Substitutions in a minibinder against a Pantoea LexA repressor DNA-binding domain-containing protein

Target sequence: MKTSFSDKSQWGILEYLFRIYPRTMSEDEVRKEFGNPHNKGLVSNVRQLISEGSIEKTAIVKIMGRDAVSATGLRITRDGTRLVRKSLNNN

Starting binder sequence: MKLTKREIKAIKKEVRISLFGAYYEYKQYKKMGASDEILERIKREIKWLEKLMSELNEELAEVEEEEEEEEAQ

The two are predicted to dock like this:
Amino acid sequence: MKTSFSDKSQWGILEYLFRIYPRTMSEDEVRKEFGNPHNKGLVSNVRQLISEGSIEKTAIVKIMGRDAVSATGLRITRDGTRLVRKSLNNN
Amino acid sequence: MKLTKREIKAIKKEVRISLFGAYYEYKQYKKMGASDEILERIKREIKWLEKLMSELNEELAEVEEEEEEEEAQ
């Protein structure tokens, strides 16, 4: 999946996190669904979602000086759930 | 005259709701076996909304740069 920066990828992330809430993902699950947690495109998309308040700031961590998506930190916020609910009801 | 940062963010949020809804709608209609005509119409809406998002992101960046310059004076 995915491009380095895309609204479609960001929707995929939010939809998935919304569907599994309140469960968090395992590291294997992140790799299967979203790919390599160090991938710059994935990190960039997650940073956009953090920036707008849709997912928790804990979703990005530094590992060995490099940014990575944290499986346990990758959680949808209340604002994120509102965005998804509104999107699902927009007909 | 240009929109304020707050106004751009508000419009962007609304466009994002429409865009995400269109992504969901496309997936649902494709699963139900909708015609190519229906799917193409949704694809065109998605492309339009993605373009609008890109333009809003550019405008927001310009407004944020202008704010930084004003605060630096």

All structures and outcomes here are computed predictions, and none has been checked by experiment.

1. Q: How does the starting binder fare with R16H in helix 1 and M53H in helix 2? A: It comes out far behind in the prediction. Binder Arg16 originally forms salt bridges with target Asp7 and Glu52 and a hydrogen bond to target Gln10, while binder Met53 only grazes Asp7. The candidate cannot be placed reliably. Histidine, shorter and mostly neutral, probably cannot bridge the two acids, though neither substitution is tested alone.

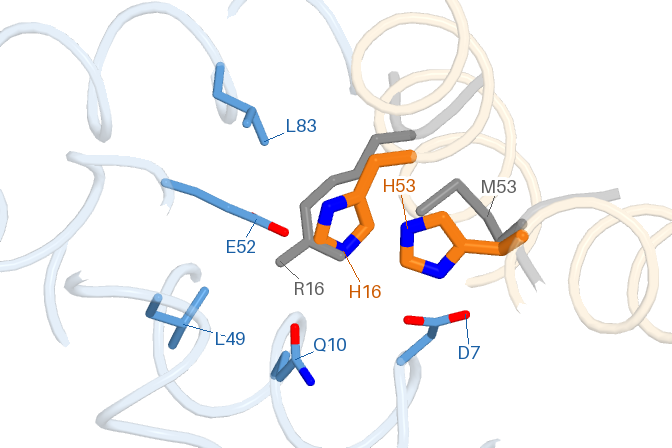
R16H and M53H with target Asp7, Gln10 and Glu52, showing old side chains in gray, new ones in orange and target residues in blue. Throughout, dashed lines are the polar contacts of just the one model drawn; only those that persist from model to model count as bonds in the text.

2. Q: What do R16K and F20K, both in helix 1, do? A: The candidate is far inferior by the score. Its position on the target is uncertain. Lysine preserves the positive charge at binder position 16, but at 20 it replaces a ring resting against target Trp11 and Leu83, a hydrophobic surface likely to suit a charge poorly.

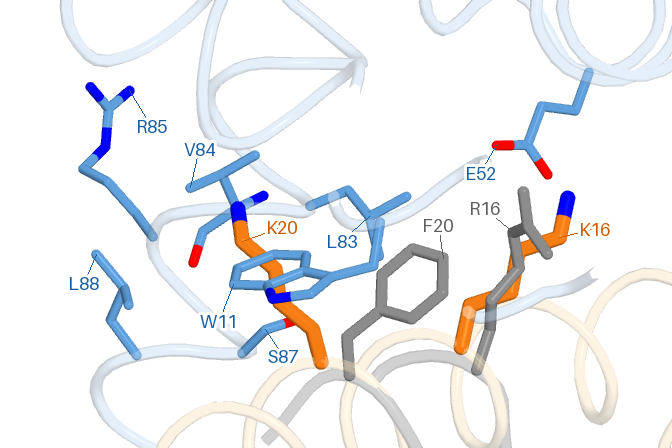
R16K and F20K, overlaid on the earlier pose, with target Trp11, Glu52 and Leu83.

3. Q: What follows from I17L and L19P in helix 1? A: The prediction puts this pair far behind the start. Binder Ile17 normally lies against target Lys86 and Asn90, and binder Leu19 against target Asp7. No dependable arrangement emerges for the candidate. Proline may distort the helix at this contact, although the altered branching at 17 could also matter.

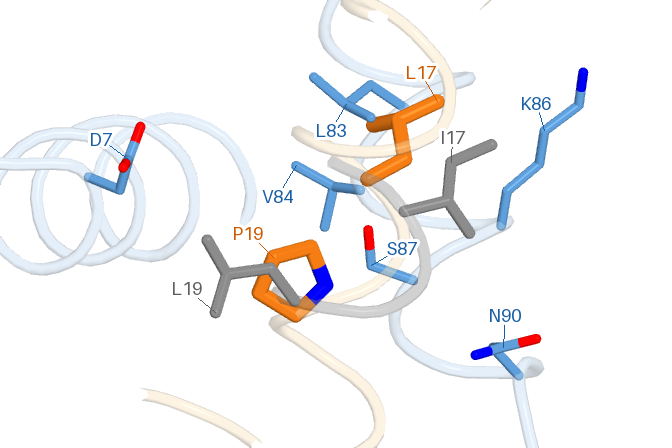
I17L and L19P, overlaid on the earlier pose, with target Asp7, Lys86 and Asn90.

4. Q: How do Y23W and Y24W in helix 1 compare with the original tyrosines? A: By the score, they are inferior by a wide margin. Binder Tyr23 sits against target Asp7, Lys8 and Trp11 and hydrogen-bonds to the Lys8 backbone, while binder Tyr24 meets target Trp11 and Leu88. Tryptophan is bulkier and lacks the hydroxyl, which may be why this candidate finds no clear placement.

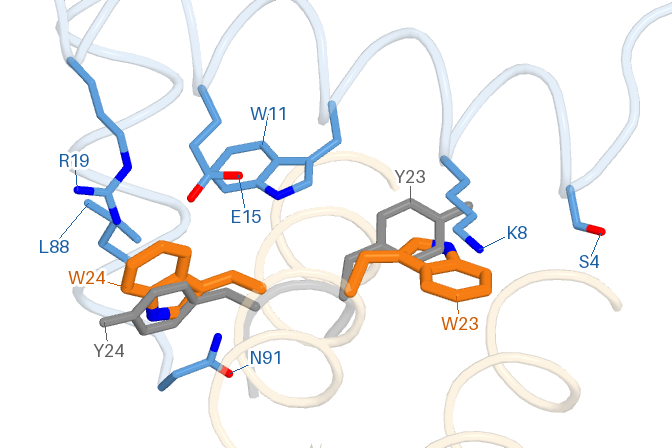
Y23W and Y24W with target Lys8, Trp11 and Leu88.

5. Q: What about the smaller side chains of F20L and Y23H? A: This candidate falls far behind in the prediction. Its docking is too uncertain to read. Both original binder rings touch target Trp11, so shrinking them together plausibly leaves that side chain poorly covered.

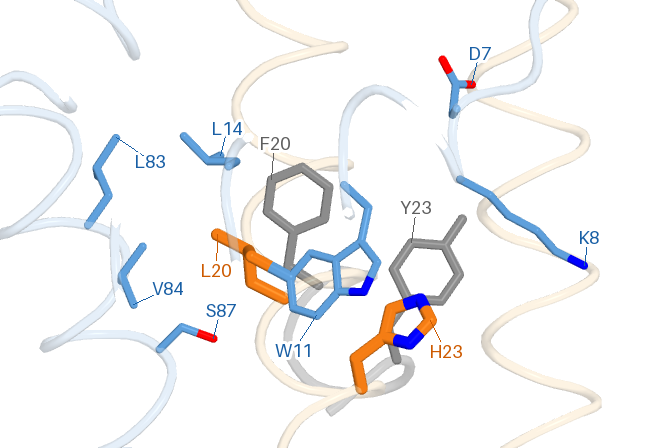
F20L and Y23H with target Lys8, Trp11 and Leu83.

6. Q: Where do L19I and M53S leave the binder? A: They leave it far inferior by the score. Binder Ile19 still meets target Asp7, but binder Ser53 loses methionine's faint contact. Despite some added packing elsewhere, binder Tyr23 loses its hydrogen bond to the target backbone, and binder Glu50 approaches the like-charged Asp7. These shifts may account for the drop.

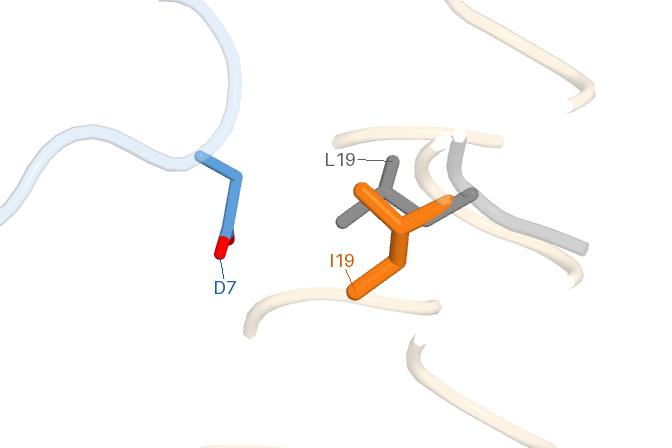
L19I with target Asp7.

7. Q: What is the effect of R16G with I17N? A: The pair comes out far behind in the prediction. Glycine removes the binder's bridge between target Asp7 and Glu52, and asparagine puts a polar group where isoleucine meets target Lys86 and Asn90. Either could explain why no trustworthy complex is modelled.

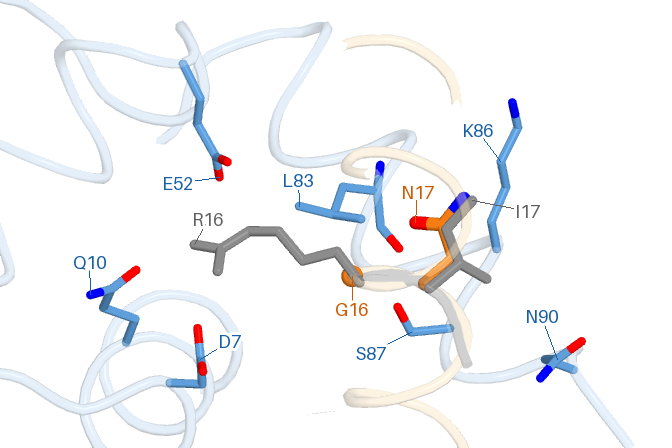
R16G and I17N, overlaid on the earlier pose, with target Asp7, Glu52, Lys86 and Asn90.

8. Q: How does L19F fare alongside Y23W? A: The result is greatly inferior by the score. Binder Leu19 and Tyr23 both rest on target Asp7, and enlarging both may crowd it. The candidate has no reliable placement against which to check this.

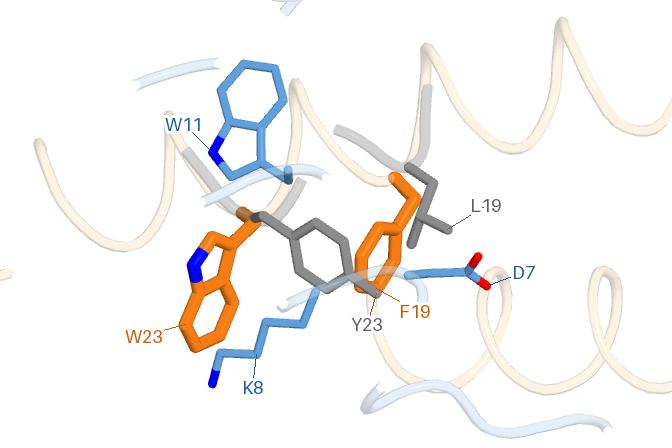
L19F and Y23W with target Asp7, Lys8 and Trp11.

9. Q: What happens with S18R and F20H in helix 1? A: In the prediction, the candidate lands far behind. Its orientation is unresolved. Binder Ser18 only skims target Asn90, so the likelier cause is the more polar ring at binder position 20, where phenylalanine covers target Trp11 and Leu83.

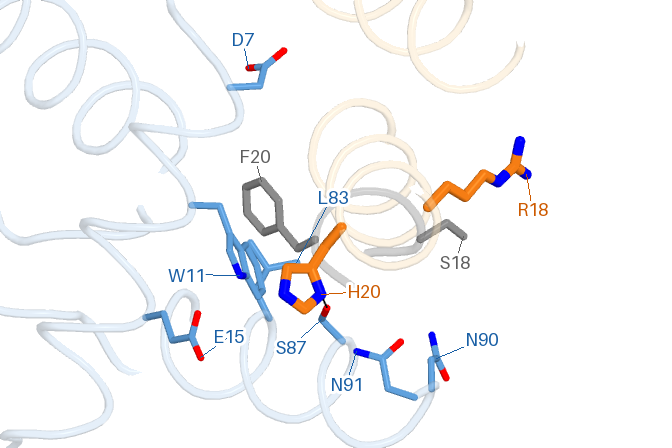
S18R and F20H with target Trp11, Leu83 and Asn90.

10. Q: What comes of Y24G in helix 1 with K47D in helix 2? A: The candidate is inferior by the score, so the start remains the running best. Glycine gives up tyrosine's packing against target Trp11 and Leu88 and merely brushes target Trp11 and Asn91. A new hydrogen bond from the binder's Gly21 backbone to Asn91 apparently does not compensate. Binder position 47 has no lasting contact either way, but its charge reversal could contribute.

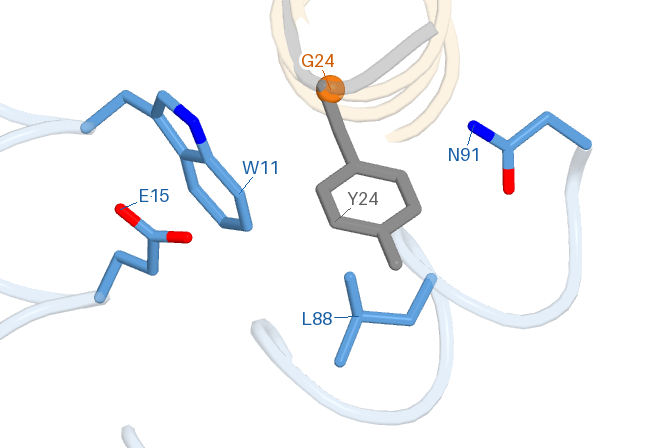
Y24G with target Trp11, Leu88 and Asn91.

11. Q: How does R16K in helix 1 fare with N57Y in helix 2? A: The pair comes out far ahead in the prediction and becomes the running best. Binder Lys16 keeps arginine's bonds to target Asp7, Gln10 and Glu52. Where asparagine has no regular partner, binder Tyr57 lies against target Phe5, Asp7 and Gln48 and hydrogen-bonds to Asp7. Binder Lys12 also gains a salt bridge to target Glu52, and binder Phe20 reaches target Gln10. The tyrosine's wider footprint is a plausible cause, though it is not isolated. In hindsight, F20K looks the likelier problem in candidate 2.

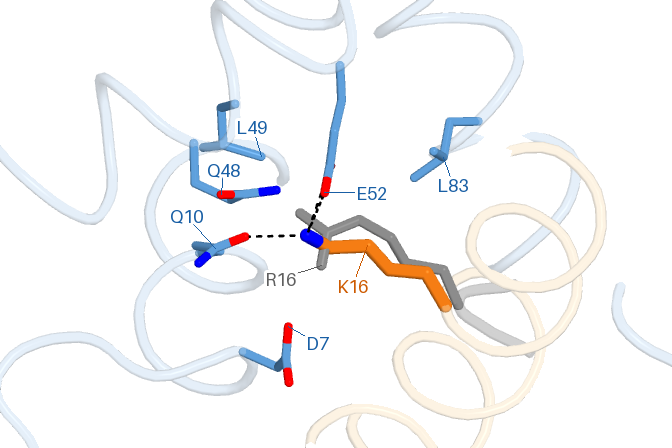
R16K with target Asp7, Gln10 and Glu52.

12. Q: What do K12S and Y24H in helix 1 do to this running best? A: The candidate is superior by the score, and both substitutions are carried forward. Binder Ser12 gives up the salt bridge to target Glu52, while binder His24 keeps target Leu88 but loses Trp11. These lost contacts do not explain the gain.

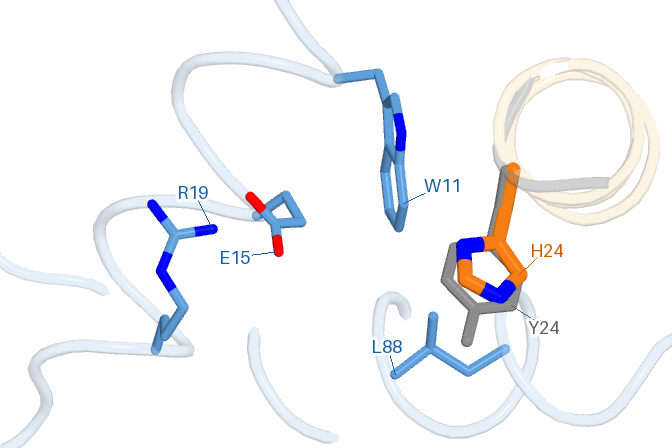
Y24H with target Trp11 and Leu88.

13. Q: What results from E25K in helix 1 and D36P in helix 2? A: The prediction is about level with the running best. Binder Lys25 gains only a glancing touch on target Asn91, and binder position 36 stays off the interface, consistent with little change.

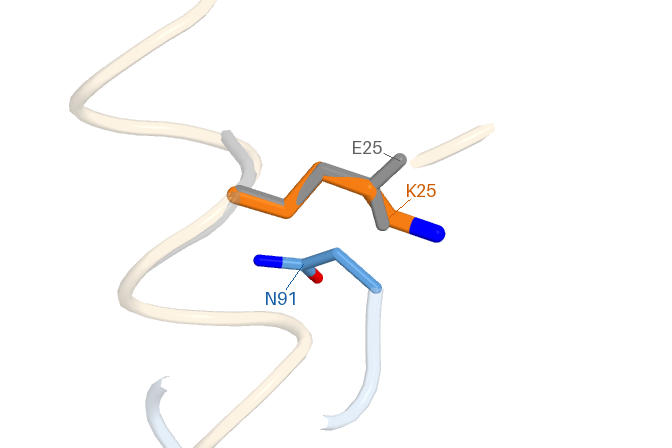
E25K with target Asn91.

14. Q: How do I17Y and E25S in helix 1 compare? A: They come out behind in the prediction. Binder Tyr17 retains target Lys86 but trades Asn90 for Leu83, and binder Ser25 just grazes target Asn91. Compact isoleucine may fit this stretch of target helix better than a large ring.

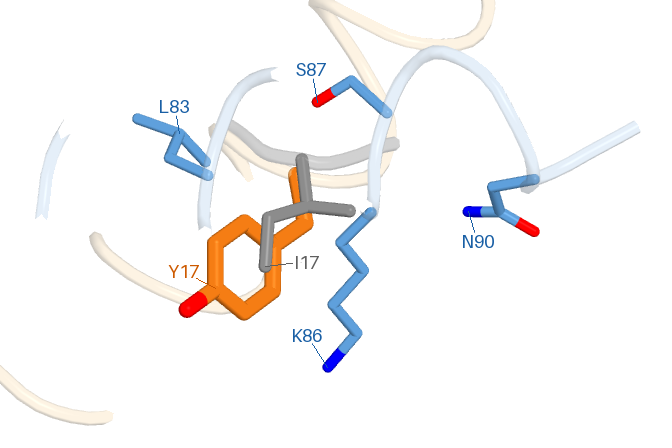
I17Y with target Leu83, Lys86 and Asn90.

15. Q: What about E66A and E69A, near the end of helix 2? A: By the score, little changes. Neither binder position engages the target as glutamate or alanine, so these charges seem unimportant to the interface. The running best stands.

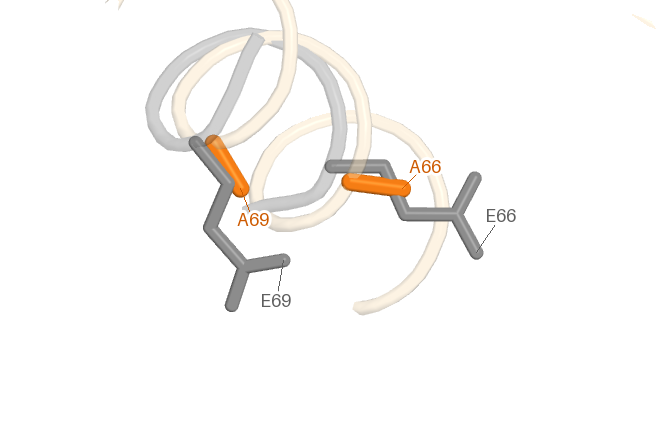
E66A and E69A, with no target residue near enough to draw.

16. Q: Where do S18P and H24G in helix 1 leave the design? A: It is roughly even in the prediction, and neither substitution is kept. Binder Pro18 skims target Asn90 as serine does, and binder Gly24 exchanges packing on target Leu88 for a faint touch on Trp11. Binder Lys16 loses its salt bridge to target Asp7. New hydrogen bonds, from binder Lys9 to target Ser51 and from binder Lys13 to the target's Glu52 backbone, may offset the losses.

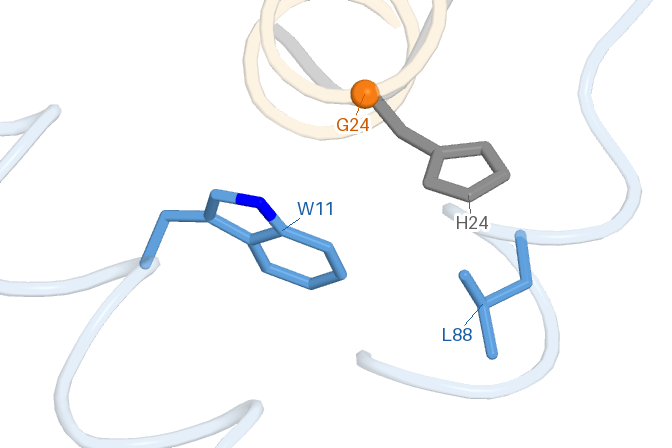
H24G with target Trp11 and Leu88.

17. Q: What is the effect of K13F in helix 1 with M53R in helix 2? A: The candidate is far inferior by the score. Locally both look attractive: binder Phe13 removes a positive charge near target Lys86 and meets Leu83, while binder Arg53 turns packing against target Asp7 into a salt bridge. However, binder Lys16 loses its own bridge to that aspartate, and binder Tyr57 loses both its hydrogen bond and its packing there. Arginine may be displacing the aspartate's existing partners.

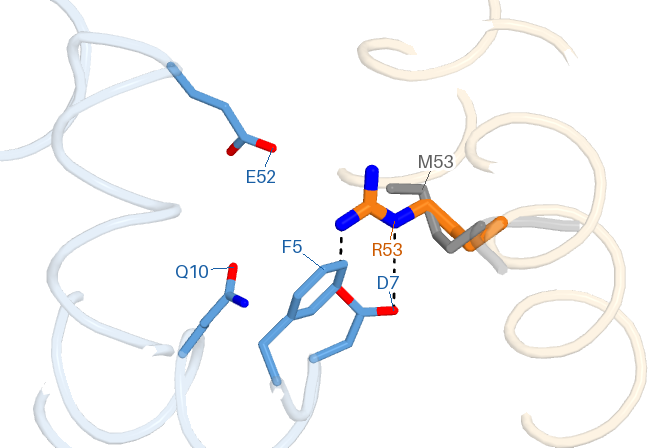
M53R with target Phe5, Asp7, Gln10 and Glu52.

The best design overall is candidate 12, which carries K12S, R16K, Y24H and N57Y. It comes out far ahead of the start in the prediction, with a confidently modelled interface.

Final binder sequence: MKLTKREIKAISKEVKISLFGAYHEYKQYKKMGASDEILERIKREIKWLEKLMSELYEELAEVEEEEEEEEAQ

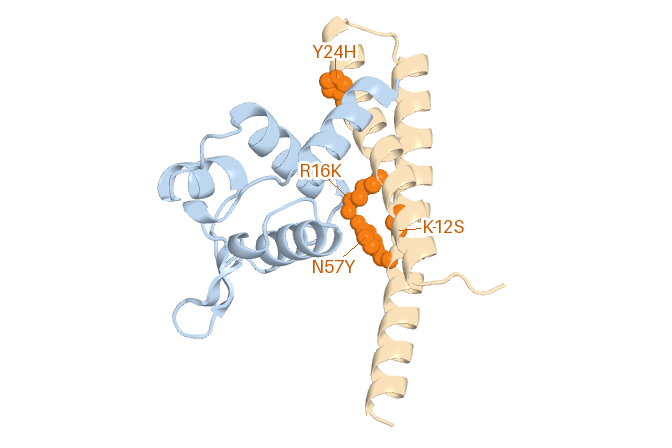
The whole final complex, with the target pale blue, the binder pale orange and the side chains that differ from the start as orange spheres.

The predictions favor a binder built around target Asp7 and Trp11. Binder position 16 suits a long, positive side chain, lysine in the best design, that reaches target Asp7, Gln10 and Glu52. Binder Leu19 and Met53 supply uncharged packing around Asp7, and binder Tyr57 adds a hydrogen bond to it while extending the interface to target Phe5 and Gln48. Binder Phe20 and Tyr23 cover target Trp11 with aromatic rings, and the aliphatic binder Ile17 fits against target Lys86 and Asn90. Binder position 24 is more forgiving, with histidine against target Leu88 in the best design.

Because the substitutions come in pairs, the cautions are inferences. On the binder, the predictions disfavor removing the charge at 16, putting polar or smaller residues at 20, replacing Ile17, Leu19 or Tyr23, and adding a rival positive charge at 53. A new contact appears most useful when it leaves the existing network around target Asp7 intact.